Nanobody swaps against a Chlorobiaceae association-domain protein

The target is the calcium/calmodulin-dependent protein kinase II association-domain-containing protein from Chlorobiaceae.

Target sequence: MITSTPPAMRYQNAEEVLSEWITGICTGKIEKVEQLYHEQAVLIPTFSPHTVSTTEGIRHYFEQLATRDNLQVRLYEKSLKKQFLGGSAWILSGTYAFEFEVDQLLLTFPSRFTFAVNLEYERPIIHHHSSQLPRNLS

Starting nanobody, numbered sequentially rather than by an antibody scheme: QLQLVESGGGLVQAGGSLRLSCTASGSSDLMGWFRQGPGKEREFVASIYSSGTLTYYADSVKGRFTISRDNAKNTLYLQMNSLKSEDTAVYYCAALRNFVSERSASHWGKGTRVTVSS

Backbone model:
């Protein structure tokens, strides 16, 4: 039986959830990152071709990502858009970049993201889509 | 060279309020406050992006402290309410590169002392 959390809200706004996610990635606290994802969350991650829809799969994905040297996420804050969906539900969209070192070279992977969050949940991320920027056609 | 100058520290009674300011010589996308209490390691307090809408707070200050900034004046603020003795520390302003930790700080102010008396 999955015990539901009482209605006391752990996060006051969607931006707090994004900040916790960024901080968790940048500090290597992968358990805290995984705990942001609802048990029914869907992750479409930047660095895997597979849609991930289990808690164990999400944890494994971030554990593998965190093995990168000096892993960081840098938010392009001016790209951030927020949409209200009703109740406690929000969409955050924008661009961030994953950065890490390979063979002592810093690599940067700008990625578009969408987070769907419901702030009533202790694990508020319901959906997370993250994909590298496409090449321009021009 | 980015320079950061804090002000507003002082002696205040428990339960009181104080507002810290940090004037920067230029802009930085992410800025924050850290503090170091007597005999303790420096710890994160709060951070804010240049948009003013993305903020993050340490659990120990959430609900009591408010970070804000005035980009026209290149000034960062920390409003501290309901102060407790454990808030006694030197408070440092910092420019951060890309996340909310001491490791990402590229520039530091010299600090301003806050003393909370019982």

Nothing here is measured at the bench: all structures and effects on binding are computed predictions.

1. What happens when the binder's asparagine 98, which rests against Gln72 and Arg74 on a target strand, is changed to threonine? Predicted binding is about the same, so the starting nanobody remains the best design so far. Thr98 keeps both neighbours, hydrogen-bonds to Gln72 and reaches the target's Cys26, while the binder's Arg97 settles against Arg74. These added contacts bring no clear benefit on their own.

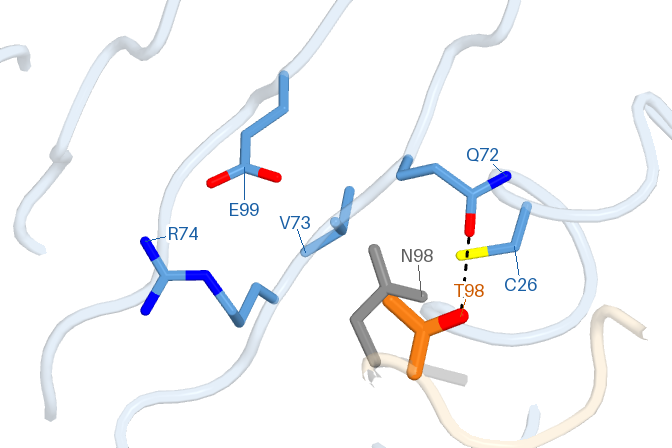
The swap of asparagine 98 (gray) to threonine (orange) is shown with the target's Cys26, Gln72, Val73, Arg74 and Glu99 (blue). Here and below, any dashes link polar atoms that lie close in one sampled model; some don't hold up in repeat predictions, and the text doesn't count them.

2. The binder's Leu54 lies against the target's Glu15 and Leu80, its Phe99 against Ile22 and its Val100 against Thr23. How does a mutant fare with leucine 54 to arginine, phenylalanine 99 to serine and valine 100 to alanine? It is a far poorer predicted binder and is set aside. It cannot be placed reliably on the target, so its contacts are unknown. Each swap shrinks a hydrophobic side chain or replaces it with a polar one, which probably costs packing, but no single swap can be blamed.

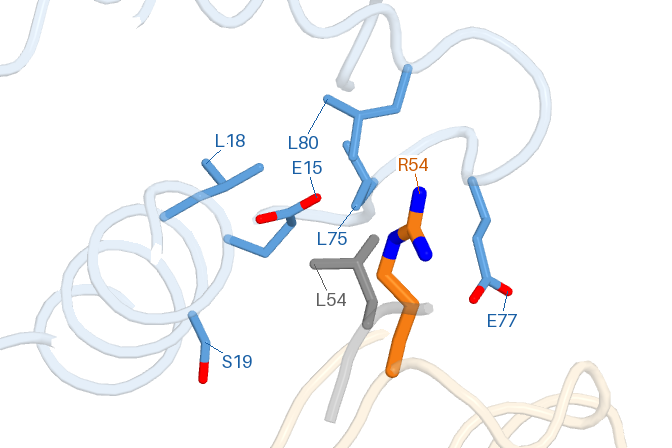
Leucine 54 to arginine appears among the target's Glu15, Leu18, Ser19, Leu75, Glu77 and Leu80.

3. What follows from serine 51 to arginine, threonine 55 to glutamine and valine 100 to leucine? Beforehand, the binder's Ser51 hydrogen-bonds to the target's Glu77 through both backbone and side chain, while Thr55 grazes Ser19 and Val100 meets Thr23 on a target helix. The swaps are expected to reduce affinity and are not kept. No dependable bound arrangement emerges. Losing the small hydroxyl beside Glu77 is a plausible cause, despite arginine's complementary charge, although the other swaps may contribute.

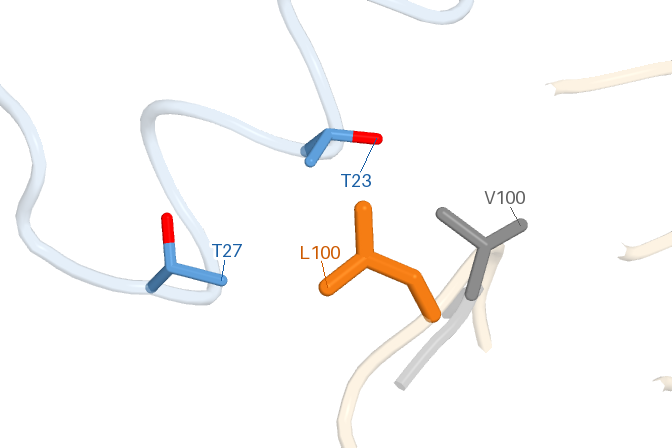
Valine 100 to leucine is drawn beside the target's Thr23 and Thr27.

4. The binder's Asp29 only brushes the target's Glu77, its Asn98 rests on Gln72 and Arg74, and its Phe99 touches Ile22. What comes of aspartate 29 to glutamate, asparagine 98 to threonine and phenylalanine 99 to proline? This mutant is a far better predicted binder and becomes the best design so far. Thr98 hydrogen-bonds to the target's Gln72 and lies along Gln72, Val73 and Arg74. Pro99 still meets Ile22, and Glu29 sits near the like charge of Glu77. Elsewhere in the binder, the backbone of Thr55 bonds to the target's Ser19, Tyr56 reaches Ile22, Arg97 reaches Arg74, and Val100 leaves Thr23. Since Thr98 alone made little difference, the gain seems to need at least one of the other swaps. Proline may stiffen the loop in a shape that fits, but its effect is not isolated.

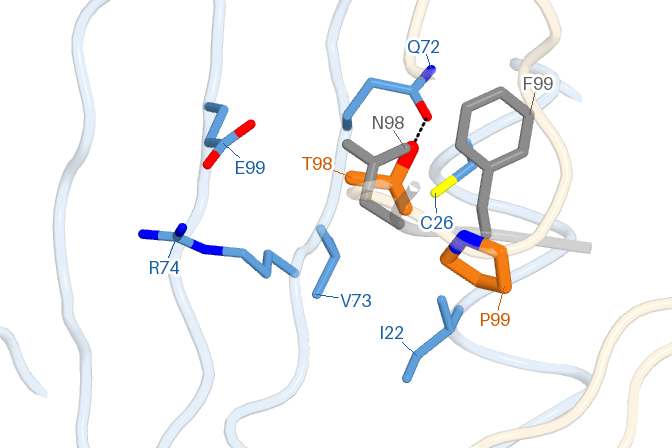
Asparagine 98 to threonine and phenylalanine 99 to proline are shown with the target's Ile22, Cys26, Gln72, Val73, Arg74 and Glu99.

5. With the binder's Thr98 bonded to the target's Gln72 and nestled against Val73 and Arg74, what does threonine 98 to phenylalanine do? It is expected to reduce affinity sharply, so threonine stays. The ring touches the same strand residues and the target's Glu99, but the hydrogen bond disappears. The binder's Arg97 also loses its packing against Arg74, and Pro99 leaves Ile22. New contacts from the binder's Leu54 to Leu75 and from its Arg103 to Asn70 do not compensate. The bulky ring probably displaces the surrounding loop.

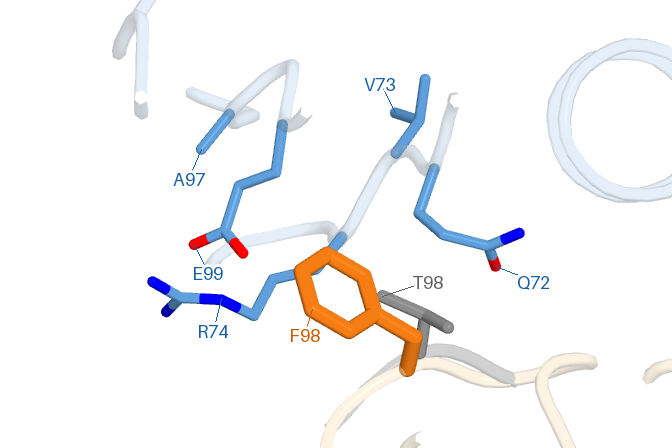
Threonine 98 to phenylalanine is seen against the target's Gln72, Val73, Arg74, Ala97 and Glu99.

6. Does glutamate 102 to isoleucine matter, at a binder position with no lasting contact to the target? Predicted affinity is essentially unchanged, and the best design so far keeps its glutamate. Isoleucine finds no steady partner either, which may be why trading a charge for a hydrophobic group has so little effect.

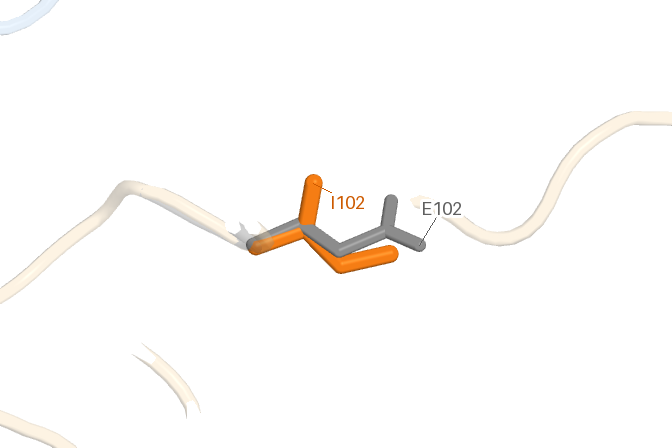
Glutamate 102 to isoleucine is shown with no target residue near enough to draw.

7. The binder's Ser50 and Ser51 hydrogen-bond to the target's Glu77, while its Arg97 leans on Arg74 and forms a salt bridge with the target's Glu99. What is the effect of serine 50 to tyrosine, serine 51 to histidine and arginine 97 to valine? The result is a much poorer predicted binder, and the swaps are dropped. Tyr50 and His51 bond to Glu77 only through their backbones, although the binder's Thr53 now bonds to it too. Val97 scarcely reaches Arg74 and cannot form the salt bridge. Losing the serine hydroxyls, the charge pair or both probably explains the decline.

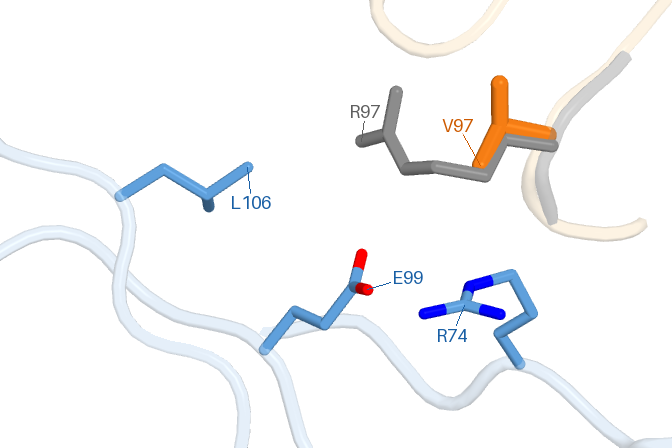
Arginine 97 to valine appears with the target's Arg74, Glu99 and Leu106.

8. How does valine 100 to tyrosine play out, where the binder's valine now touches the target's Cys26? The swap is expected to enhance affinity, and this mutant becomes the best design so far. Tyr100 lies across Thr23, Cys26 and Thr27 of the target helix and hydrogen-bonds to Thr23, while the binder's Pro99 also reaches Cys26. Broader coverage of the helix apparently outweighs the losses elsewhere: salt bridges from the binder's Asp59 and Lys62 to the target's Lys32 and Glu20, and the contact of its Arg103 with Asn70.

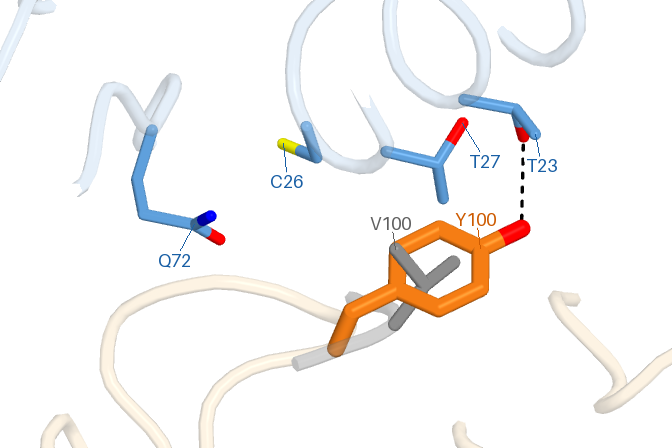
Valine 100 to tyrosine is drawn with the target's Thr23, Cys26, Thr27 and Gln72.

9. What happens with tyrosine 49 to asparagine, serine 50 to proline and arginine 103 to methionine? The binder's Tyr49 rests on the target's Leu75 and Glu77 and bonds to the Leu75 backbone, its Ser50 bonds to Glu77, and its Arg103 pairs with the target's Glu101. A large reduction in affinity is expected, and none of the swaps is kept. The mutant has no trustworthy modelled position, so any reason rests on chemistry alone. Asparagine is much shorter than tyrosine, proline lacks both serine's hydroxyl and its backbone NH, and methionine has no charge. Any of these could matter.

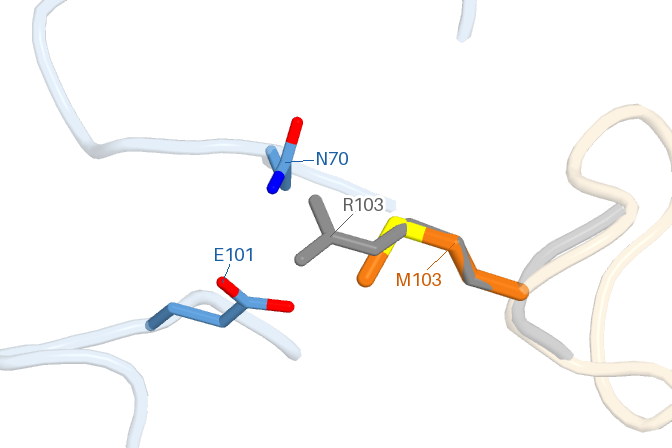
Arginine 103 to methionine is shown near the target's Asn70 and Glu101, with the mutant laid onto the earlier design's pose.

10. The binder's Thr98 bonds to the target's Gln72, its Tyr100 bonds to Thr23 while covering Cys26 and Thr27, and its Arg103 pairs with Glu101. Where do threonine 98 to valine, tyrosine 100 to glutamine and arginine 103 to leucine lead? They give a far poorer predicted binder, leaving the best design so far in place. How this mutant would sit on the target is uncertain. It gives up a hydroxyl, an aromatic ring and a positive charge that all face the target, and their shares in the decline cannot be separated.

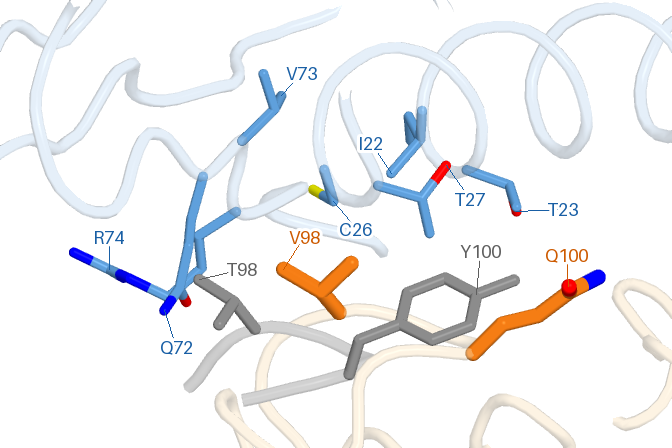
Threonine 98 to valine and tyrosine 100 to glutamine appear with target residues including Thr23, Cys26, Thr27, Gln72 and Arg74.

11. What results from threonine 53 to isoleucine, glutamate 102 to isoleucine and serine 106 to glutamate? The binder's Thr53 just skims the target's Glu15, and the other two positions have no steady partner. Together the swaps are expected to enhance affinity, and all three enter the best design so far. Ile53 now presses against Glu15, perhaps along the nonpolar stem of that side chain, while the binder's Ile102 and Glu106 make no lasting contact. Ile53 is the likeliest contributor, especially as Ile102 alone was neutral earlier, but it is not tested separately.

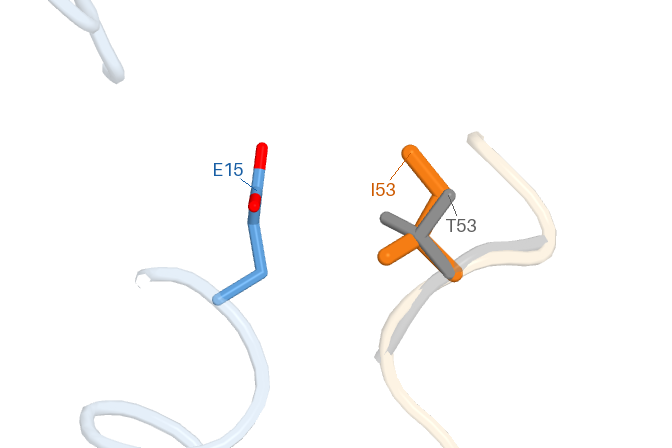
Threonine 53 to isoleucine is seen beside the target's Glu15.

12. The binder's Glu29 now lies against the target's Tyr76 and Glu77, close to the latter's negative charge, and hydrogen-bonds to the backbone of Glu77 and Lys78. How does glutamate 29 to phenylalanine fare? The mutant is a poorer predicted binder, so glutamate stays. Phe29 touches only Lys78. The backbone bonds, which a phenyl ring cannot make, seem to be worth more than relief from charge repulsion.

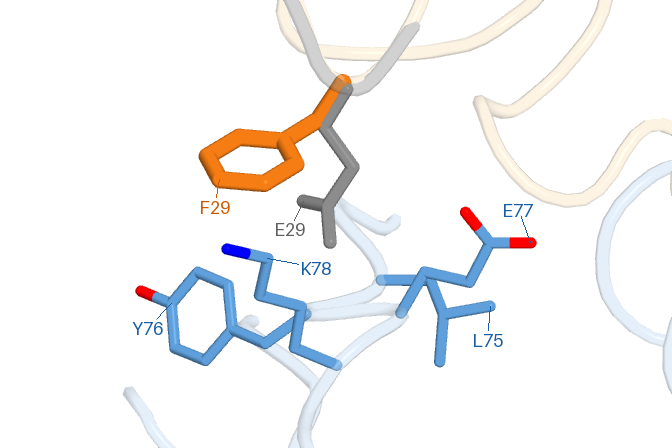
Glutamate 29 to phenylalanine is drawn with the target's Leu75, Tyr76, Glu77 and Lys78.

13. What does tyrosine 100 to glutamine do alone, given that the binder's tyrosine bonds to the target's Thr23 and lies over Thr23 and Thr27? This swap is expected to reduce affinity and is not carried forward. Gln100 still bonds to Thr23 but loses the packing. The binder also loses the bond from Tyr49 to the Leu75 backbone, the salt bridge from Asp59 to the target's Lys29, and the contact of Pro99 with Cys26. This suggests that tyrosine's broad ring matters beyond its hydrogen bond.

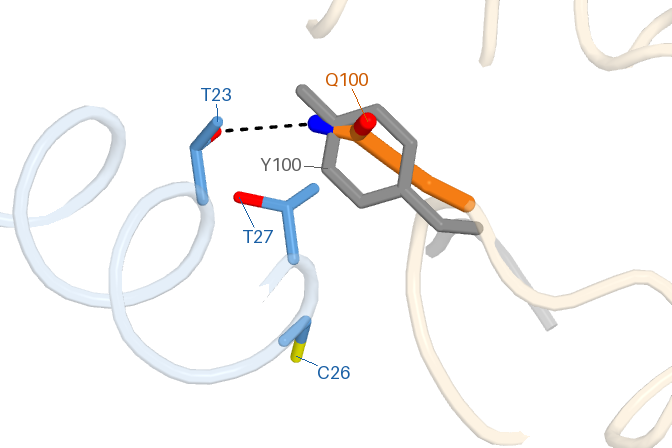
Tyrosine 100 to glutamine is shown by the target's Thr23, Cys26 and Thr27.

14. The binder's Tyr56 sits against Ser19 and Ile22 on the target helix. What follows from tyrosine 56 to arginine? A far poorer predicted binder results, and tyrosine is retained. Arg56 instead touches and hydrogen-bonds to the target's Thr23, while the binder's Tyr100 loses its own bond there. The links from the binder's Tyr49 to the Leu75 backbone and from its Arg103 to Glu101 also go, though its Leu54 and Arg97 gain packing against the target's Glu77 and Glu99. Arginine probably leaves a nonpolar patch less covered and competes with Tyr100.

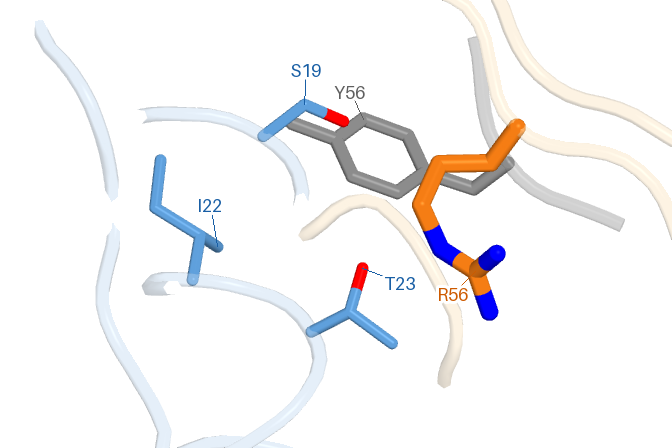
Tyrosine 56 to arginine appears alongside the target's Ser19, Ile22 and Thr23.

15. How does a mutant do with serine 50 to glutamine, arginine 97 to leucine and threonine 98 to leucine? The binder's Ser50 bonds to the target's Glu77, its Arg97 touches Arg74 and pairs with Glu99, and its Thr98 bonds to Gln72 beside Val73 and Arg74. These swaps are expected to reduce affinity greatly and are discarded. Gln50 keeps only the backbone bond, Leu97 hardly meets Arg74, and Leu98 touches Gln72 and Arg74 without a hydrogen bond. The binder's Pro99 leaves Ile22 and Cys26 and its Glu29 leaves Tyr76, although Leu54 reaches Glu77. Lost polar contacts and a shifted loop are plausible causes, with no one swap singled out.

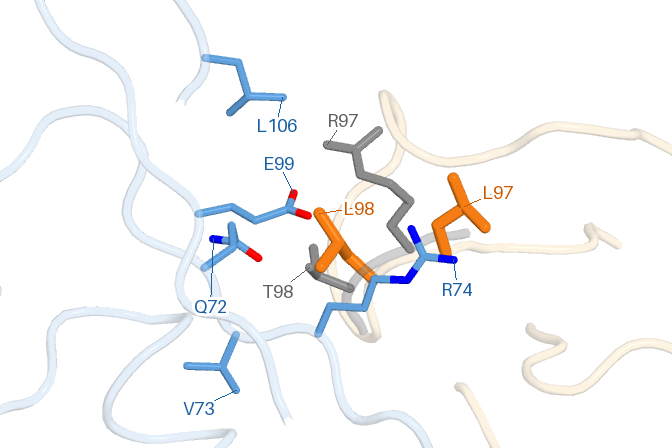
Threonine 98 to leucine and arginine 97 to leucine are drawn with the target's Gln72, Val73, Arg74, Glu99 and Leu106.

The best design overall is mutant 11, a far better predicted binder than the starting nanobody, with a confidently modelled interface. It carries Glu29, Thr98 and Pro99 from mutant 4, Tyr100 from mutant 8, and its own Ile53, Ile102 and Glu106.

Its sequence: QLQLVESGGGLVQAGGSLRLSCTASGSSELMGWFRQGPGKEREFVASIYSSGILTYYADSVKGRFTISRDNAKNTLYLQMNSLKSEDTAVYYCAALRTPYSIRSAEHWGKGTRVTVSS

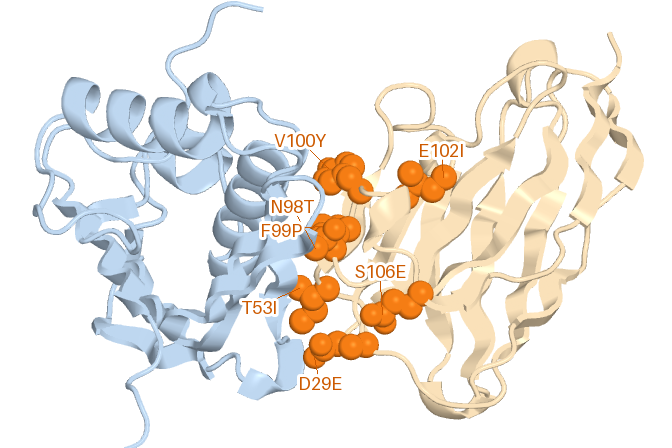
The whole final complex shows the target in pale blue and the binder in pale orange, with side chains that differ from the start as orange spheres.

Around the target's Glu77, the predictions favor a binder rich in hydrogen bonds: small serines at 50 and 51 for the carboxylate, glutamate at 29 for the nearby backbone, and tyrosine at 49 for Leu75. Along the target helix from Glu15 to Thr27, they favor nonpolar and aromatic surface, most clearly the binder's tyrosines at 56 and 100, with Ile53 and Pro99 supported only in combination. Against the target strands, they favor a compact polar residue such as threonine at 98, and arginines at 97 and 103 opposite the target's Glu99 and Glu101.

Single swaps argue against phenylalanine at binder positions 29 and 98, arginine at 56 and glutamine at 100. Replacing the binder's Tyr49, Ser50, Ser51, Leu54, Arg97 or Arg103 also looks risky in the predictions, although that evidence comes only from mutants with several swaps.